Client: What surface does this minibinder cover?

Consultant: It covers a patch of helices and adjoining loops on a helix-turn-helix domain family protein from Pseudomonadota, where nonpolar side chains lie among polar and charged ones. All structures and outcomes here are computer predictions, not measurements.

Client: The target sequence is: MERLVYDNVFESLVDDKDEAADLSFRASLISALVDLFEDRGWKQADVAEALGIPQPRVSELMRGKVHLFSADRLIGYLARLGVRFKPSFEHHRIVCDVEMTEAA

The starting binder is: SLLEKARQLRNLKKWWLSFNEYWRKELVENNSIEELEQRFENAARSIGFSVEDLRRKFAELGAPETRAQAFDGLAEALEQAFDDKIAEYRRLA

Predicted starting complex, target first:
Amino acid sequence: MERLVYDNVFESLVDDKDEAADLSFRASLISALVDLFEDRGWKQADVAEALGIPQPRVSELMRGKVHLFSADRLIGYLARLGVRFKPSFEHHRIVCDVEMTEAA
Amino acid sequence: SLLEKARQLRNLKKWWLSFNEYWRKELVENNSIEELEQRFENAARSIGFSVEDLRRKFAELGAPETRAQAFDGLAEALEQAFDDKIAEYRRLA
């Protein structure tokens, strides 16, 4: 997953490097979720049912309200849809495998 | 592909509008007009937009009298730059 565009934008706008990294990651996760919803042809009601959250919350997510969703919340949404992140240390590098199973 | 780039820019534009809505007060309170201009130019450069085009679009909105006007004008100019680039990718696809 390429996130360099989001990182550069937030790093230009936010002085705190940790906050910029957090915002960039949240934006990447929301983008992945929205792309997944579009790929599956889901409407907001379908998303709400799949994630177990109210439609107004789905509307905020799809409008990119990055400040309303923590990274751990977004990771949880992905987990509900069968997406797992598996960070590890291999060959002197941190790597992250992403696995996707059929979602409920 | 060019259609994928257009979609990525559309998504980034959504995050940009959300960022403007949320961080506007902090940025306006903590930055001079010149500092706001520099921040928006750096952001535009970071995503491959023309800084000269952004300056032109901003200048066309008129000289700001306040930090808030400067922020709103820069945000509008950058939004126009997003729209132009998205349209360009879709046309060339």

Each mutant is compared with the parent, the best design so far. What does the binder swap S46L do?

Consultant: Computed binding goes down. Leucine replaces a small hydroxyl side chain in the binder's second helix, but neither version has a reliable placement on the target, so contacts cannot explain the loss.

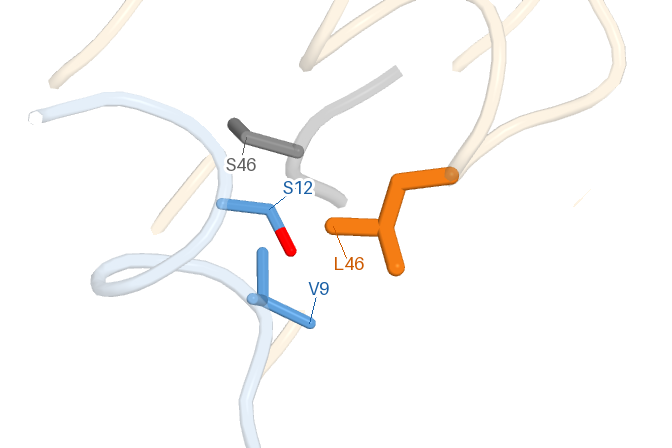
S46L near target Val9 and Ser12, with the old binder laid onto the new pose, the old side chain gray, the new one orange and target residues blue. Each close-up shows one of several predicted models, with close polar atoms joined by dashes; the text counts only contacts that most of the models share.

Client: And R39H, in the same helix?

Consultant: That lowers computed binding too. Histidine is shorter than arginine and mostly uncharged, but with both poses uncertain, I cannot point to a lost interaction.

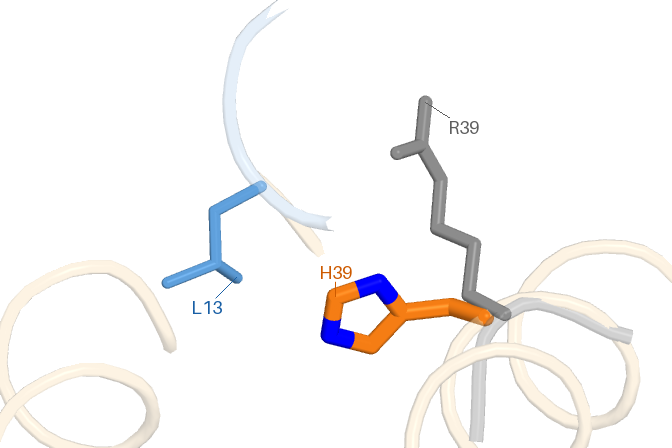
R39H near target Leu13, with the old binder laid onto the new pose.

Client: What about S18V, in the first helix?

Consultant: Computed binding falls. Valine removes a hydroxyl and adds a nonpolar branch. The binder's position remains unsettled, so the cause is open.

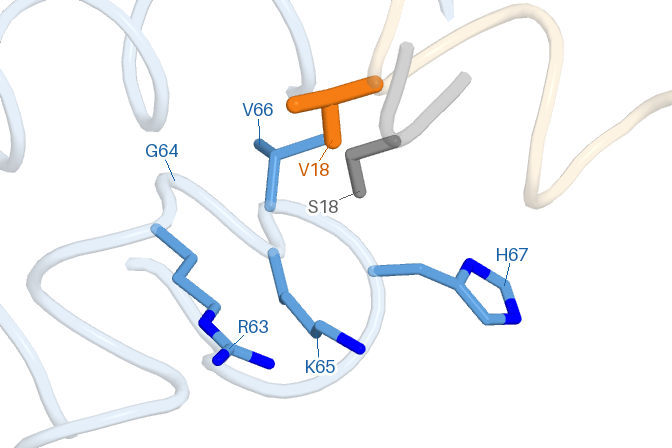
S18V beside the target stretch from Arg63 to His67.

Client: How does Y22F fare?

Consultant: Computed binding stays about level. This first-helix swap keeps the ring and drops its hydroxyl, and there is still no trustworthy pose. The starting design remains the parent.

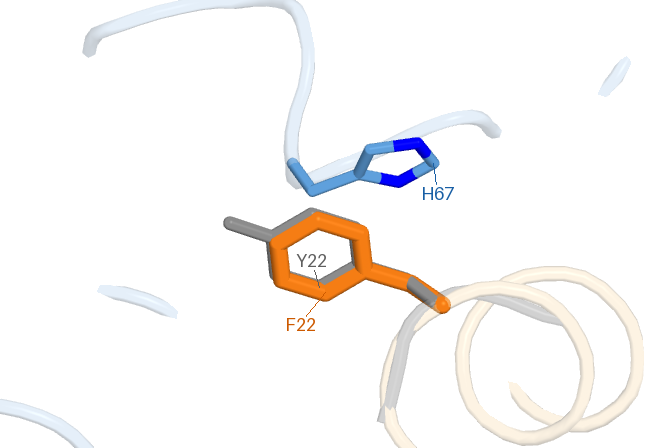
Y22F beside target His67.

Client: What happens with N20A?

Consultant: Computed binding goes up sharply, and this mutant becomes the parent. The binder now has a well-defined pose, with Ala20 of its first helix against target Leu13. A small methyl group probably suits that nonpolar neighbour better than asparagine's polar amide, and alanine also favors a helix.

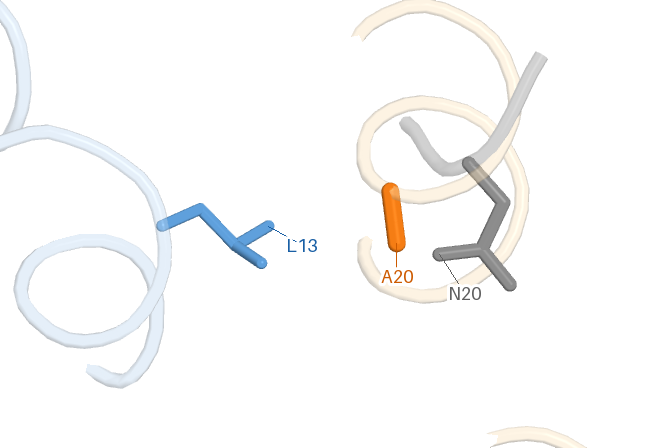
N20A beside target Leu13.

Client: And I47L, in the second helix?

Consultant: It raises computed binding and is carried forward. Binder Ile47 touches target Tyr6 and Val9, whereas leucine keeps only Val9. Elsewhere, binder Trp15 gains a hydrogen bond to target Ser31 and contact with Met62, and binder Leu27 meets target Leu13. Binder Lys5 loses its salt bridge to target Glu2, and binder Asn11 leaves target Ser31. The benefit may come from this resettling of the interface.

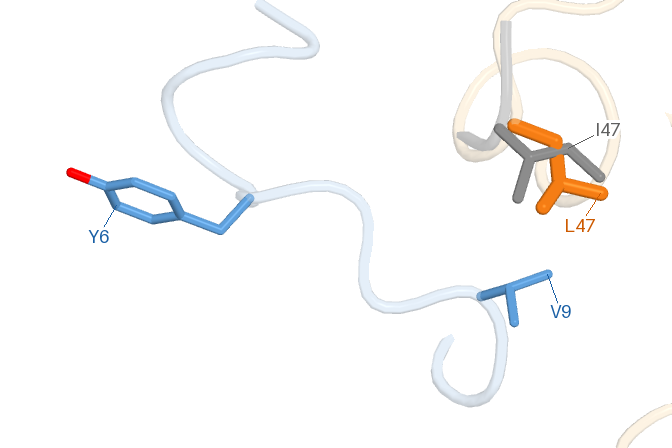
I47L with target Tyr6 and Val9.

Client: What does F19Q do?

Consultant: Computed binding drops steeply. In the first helix, binder Phe19 nestles among target Leu13, Val14, Leu23 and His67. Glutamine instead touches target Phe10 and Val66 and hydrogen-bonds to His67, while binder Trp23 loses its bond to the backbone of target Leu13. A new polar bond apparently cannot replace a ring in that largely nonpolar site.

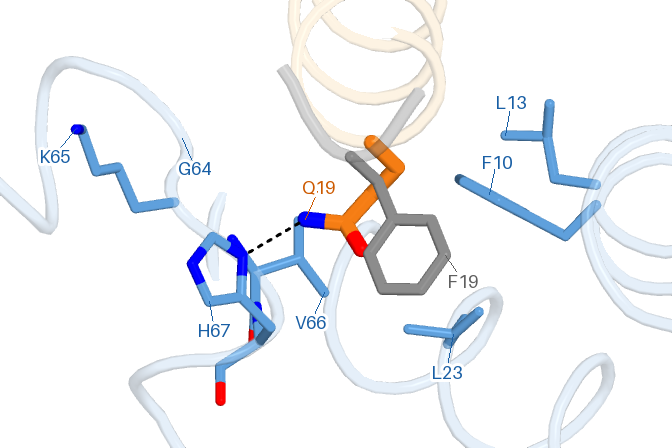
F19Q with target residues including Phe10, Leu13, Leu23, Val66 and His67.

Client: How about L27I?

Consultant: Down goes computed binding, by a wide margin. Both side chains reach target Leu13 from the first helix, so the contacts do not explain it. Isoleucine's branch next to the backbone may fit less comfortably here.

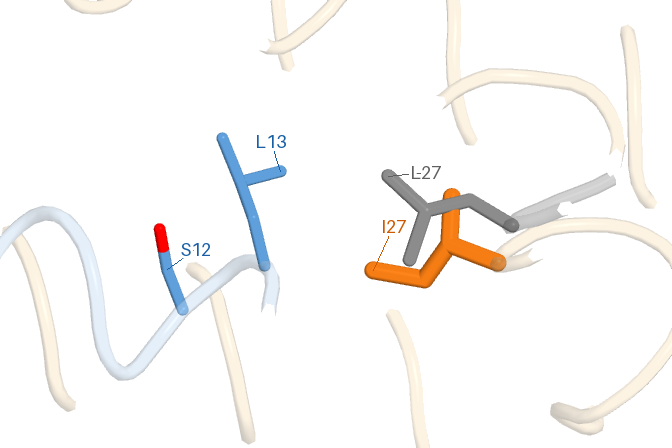
L27I with target Ser12 and Leu13.

Client: And N11S?

Consultant: This mutant has lower computed binding. Binder Asn11, in the first helix, hydrogen-bonds to target Asp35, while serine only grazes target Ser31 and is probably too short to keep that bond. Binder Trp15 also loses touch with target Val34 and Met62.

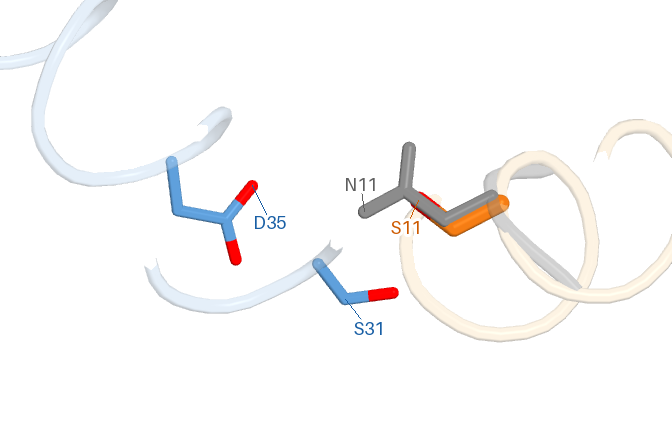
N11S with target Ser31 and Asp35.

Client: What comes of A20M?

Consultant: Computed binding goes down. Methionine still rests on target Leu13, and binder Phe19 and Trp23 gain contact with target Phe10 and Leu13 respectively, but binder Trp15 leaves target Met62. The extra bulk may shift the helix unfavorably despite the added contacts.

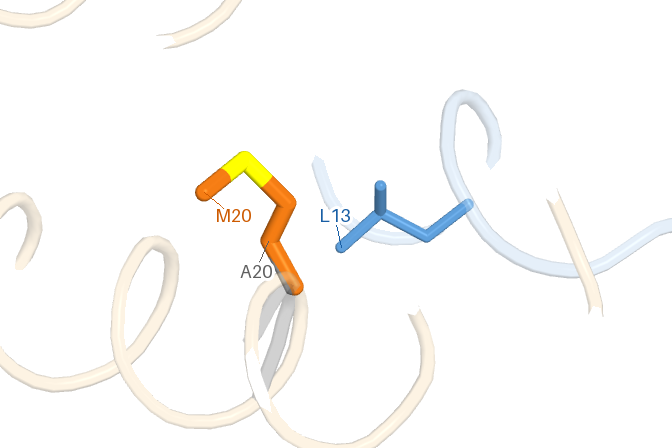
A20M beside target Leu13.

Client: What about W16V?

Consultant: The swap reduces computed binding. From the first helix, binder Trp16 covers target Val9, Phe10 and Leu13 and hydrogen-bonds to Ser12 and the Val9 backbone. Valine retains only the packing against Val9. Binder Leu12 and Trp15 lose contacts too, although binder Phe19 picks up target Phe10. Valine seems too small for this patch, and its side chain cannot hydrogen-bond.

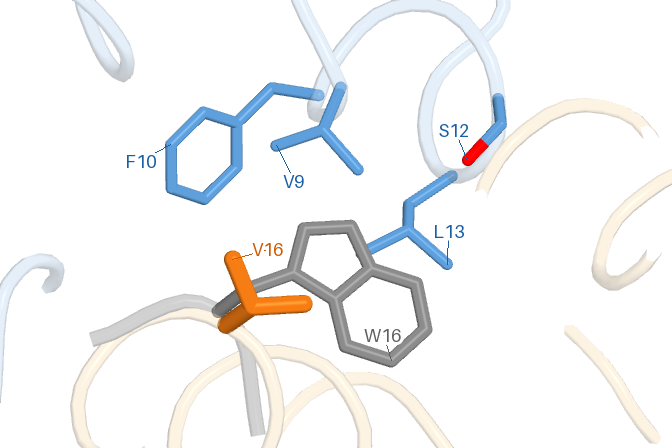
W16V with target Val9, Phe10, Ser12 and Leu13.

Client: How does Y22L turn out?

Consultant: Computed binding falls a long way. Binder Tyr22 lies against target His67, and with leucine the binder can no longer be placed reliably. Since phenylalanine makes little difference, the flat ring may be what matters, though that comparison comes from a parent with an uncertain pose.

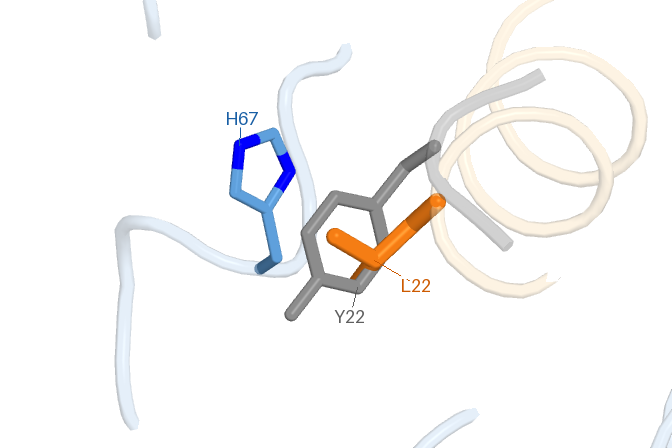
Y22L beside target His67.

Client: And R39I?

Consultant: There is a large drop in computed binding. Binder Arg39 forms a salt bridge with target Asp15 and a hydrogen bond to the Ser12 backbone, whereas isoleucine merely leans on Ser12. Binder Trp15 and Leu27 also lose packing, while binder Phe19 gains target Phe10. Together with the histidine result, this suggests a need for both reach and positive charge.

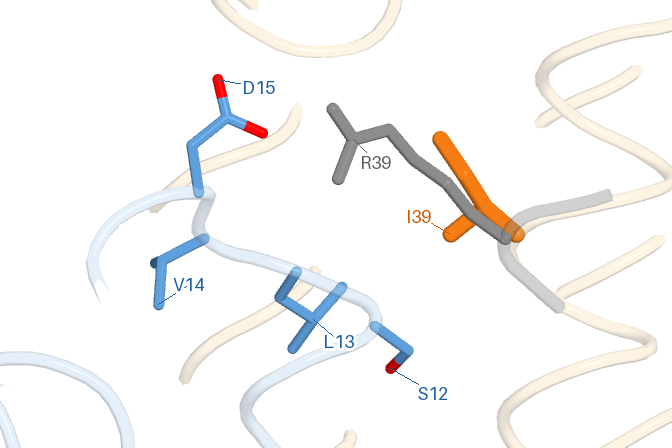
R39I with target Ser12, Leu13, Val14 and Asp15.

Client: What does A43H do?

Consultant: It sends computed binding far down. Binder Ala43, in the second helix, just brushes target Val9 and Ser12, and with histidine the pose becomes doubtful. There is probably no room for a ring, so a light contact need not mean spare space.

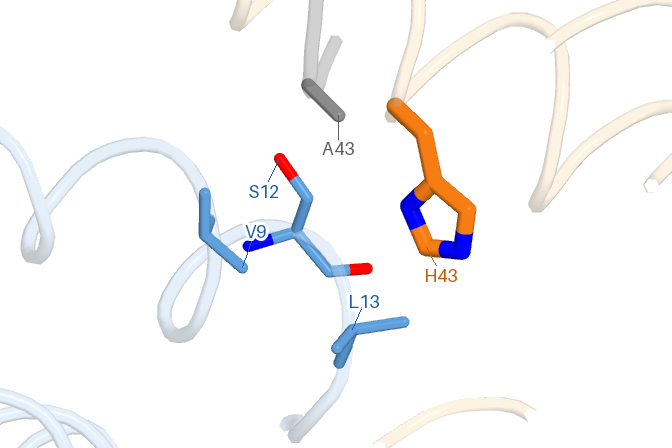
A43H with target Val9, Ser12 and Leu13.

Client: How about W15A?

Consultant: Computed binding goes up, making this the new parent. Binder Trp15, in the first helix, touches target Ala27, Ile30, Ser31, Val34, Met62, Arg63, Gly64 and Val66, with hydrogen bonds to Ser31 and the Ala27 backbone. Alanine only skims target Phe10, Ala27, Gly64 and Val66. Binder Asn11 regains its hydrogen bond and packing with target Ser31, while binder Ser18 loses a bond to the backbone of target Gly64. The contacts alone do not account for the gain; perhaps tryptophan crowds this spot.

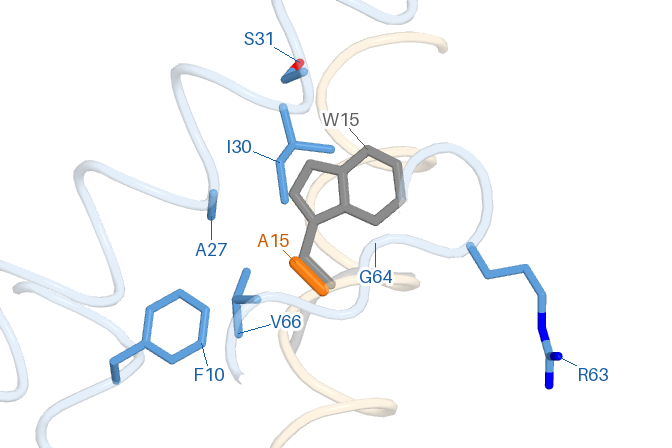
W15A with target Phe10, Ala27, Ile30, Ser31, Arg63, Gly64 and Val66.

Client: What happens with A20R?

Consultant: Computed binding plunges. Where alanine meets target Leu13, arginine finds no stable partner, and binder Trp16 loses its hold on target Val9 and Phe10. Binder Lys14 gains contacts with target Met62 and Arg63, as does binder Ser18 with target Lys65, without making up the loss. With asparagine and methionine also trailing alanine, the site appears to need something small and nonpolar.

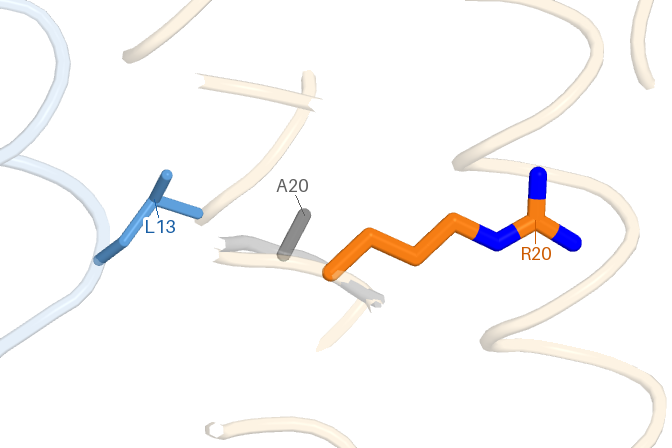
A20R beside target Leu13.

Client: And L27F?

Consultant: Computed binding declines, so the parent stays. Binder Leu27 only lightly touches target Leu13 in this parent. Phenylalanine sits more fully against it, and binder Arg45 gains contact with target Val5, which leaves the decline unexplained. Leucine's shape may simply fit better than either alternative.

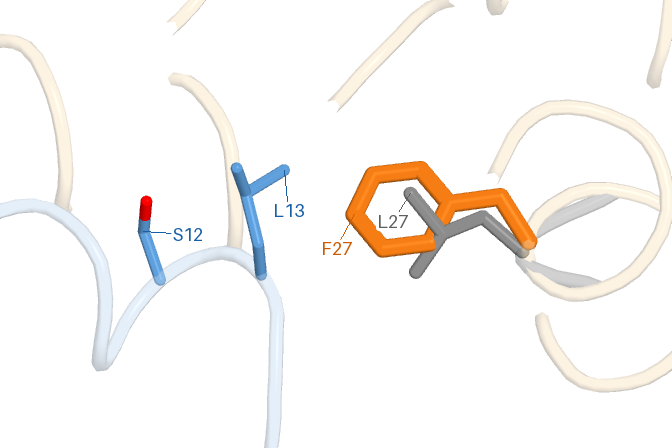
L27F with target Ser12 and Leu13.

Client: Which design ranks highest overall?

Consultant: The one carrying W15A+N20A+I47L. Its computed binding is far above that of the start, and its interface is predicted with confidence. Its sequence is: SLLEKARQLRNLKKAWLSFAEYWRKELVENNSIEELEQRFENAARSLGFSVEDLRRKFAELGAPETRAQAFDGLAEALEQAFDDKIAEYRRLA

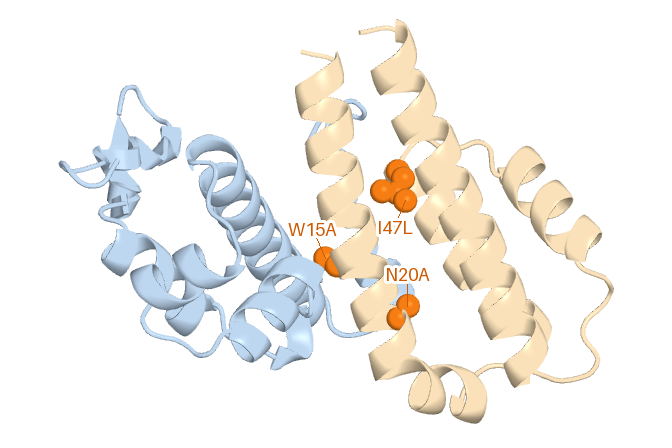
The whole final complex, with the target pale blue, the binder pale orange and the side chains changed by W15A+N20A+I47L as orange spheres.

Client: So what does this target want from a binder?

Consultant: The predictions favor a nonpolar core over target Val9, Phe10 and Leu13, carried by the large rings of binder Trp16 and Phe19. Binder Leu12, Ser46 and Leu47 surround target Val9, and an aromatic ring at binder position 22 meets target His67.

Around that core, they favor polar side chains long enough to reach their partners: binder Arg39 for target Asp15, and binder Asn11 for target Ser31 and Asp35. Binder Arg7 and Arg10 add salt bridges to target Asp35 and Glu38 respectively, though no swap tests them.

They also favor alanine at binder positions 15, 20 and 43, and leucine at 27. The changes to avoid are bulk or charge at 20, a ring at 43, loss of the rings at 16, 19 or 22, and loss of the charge at 39.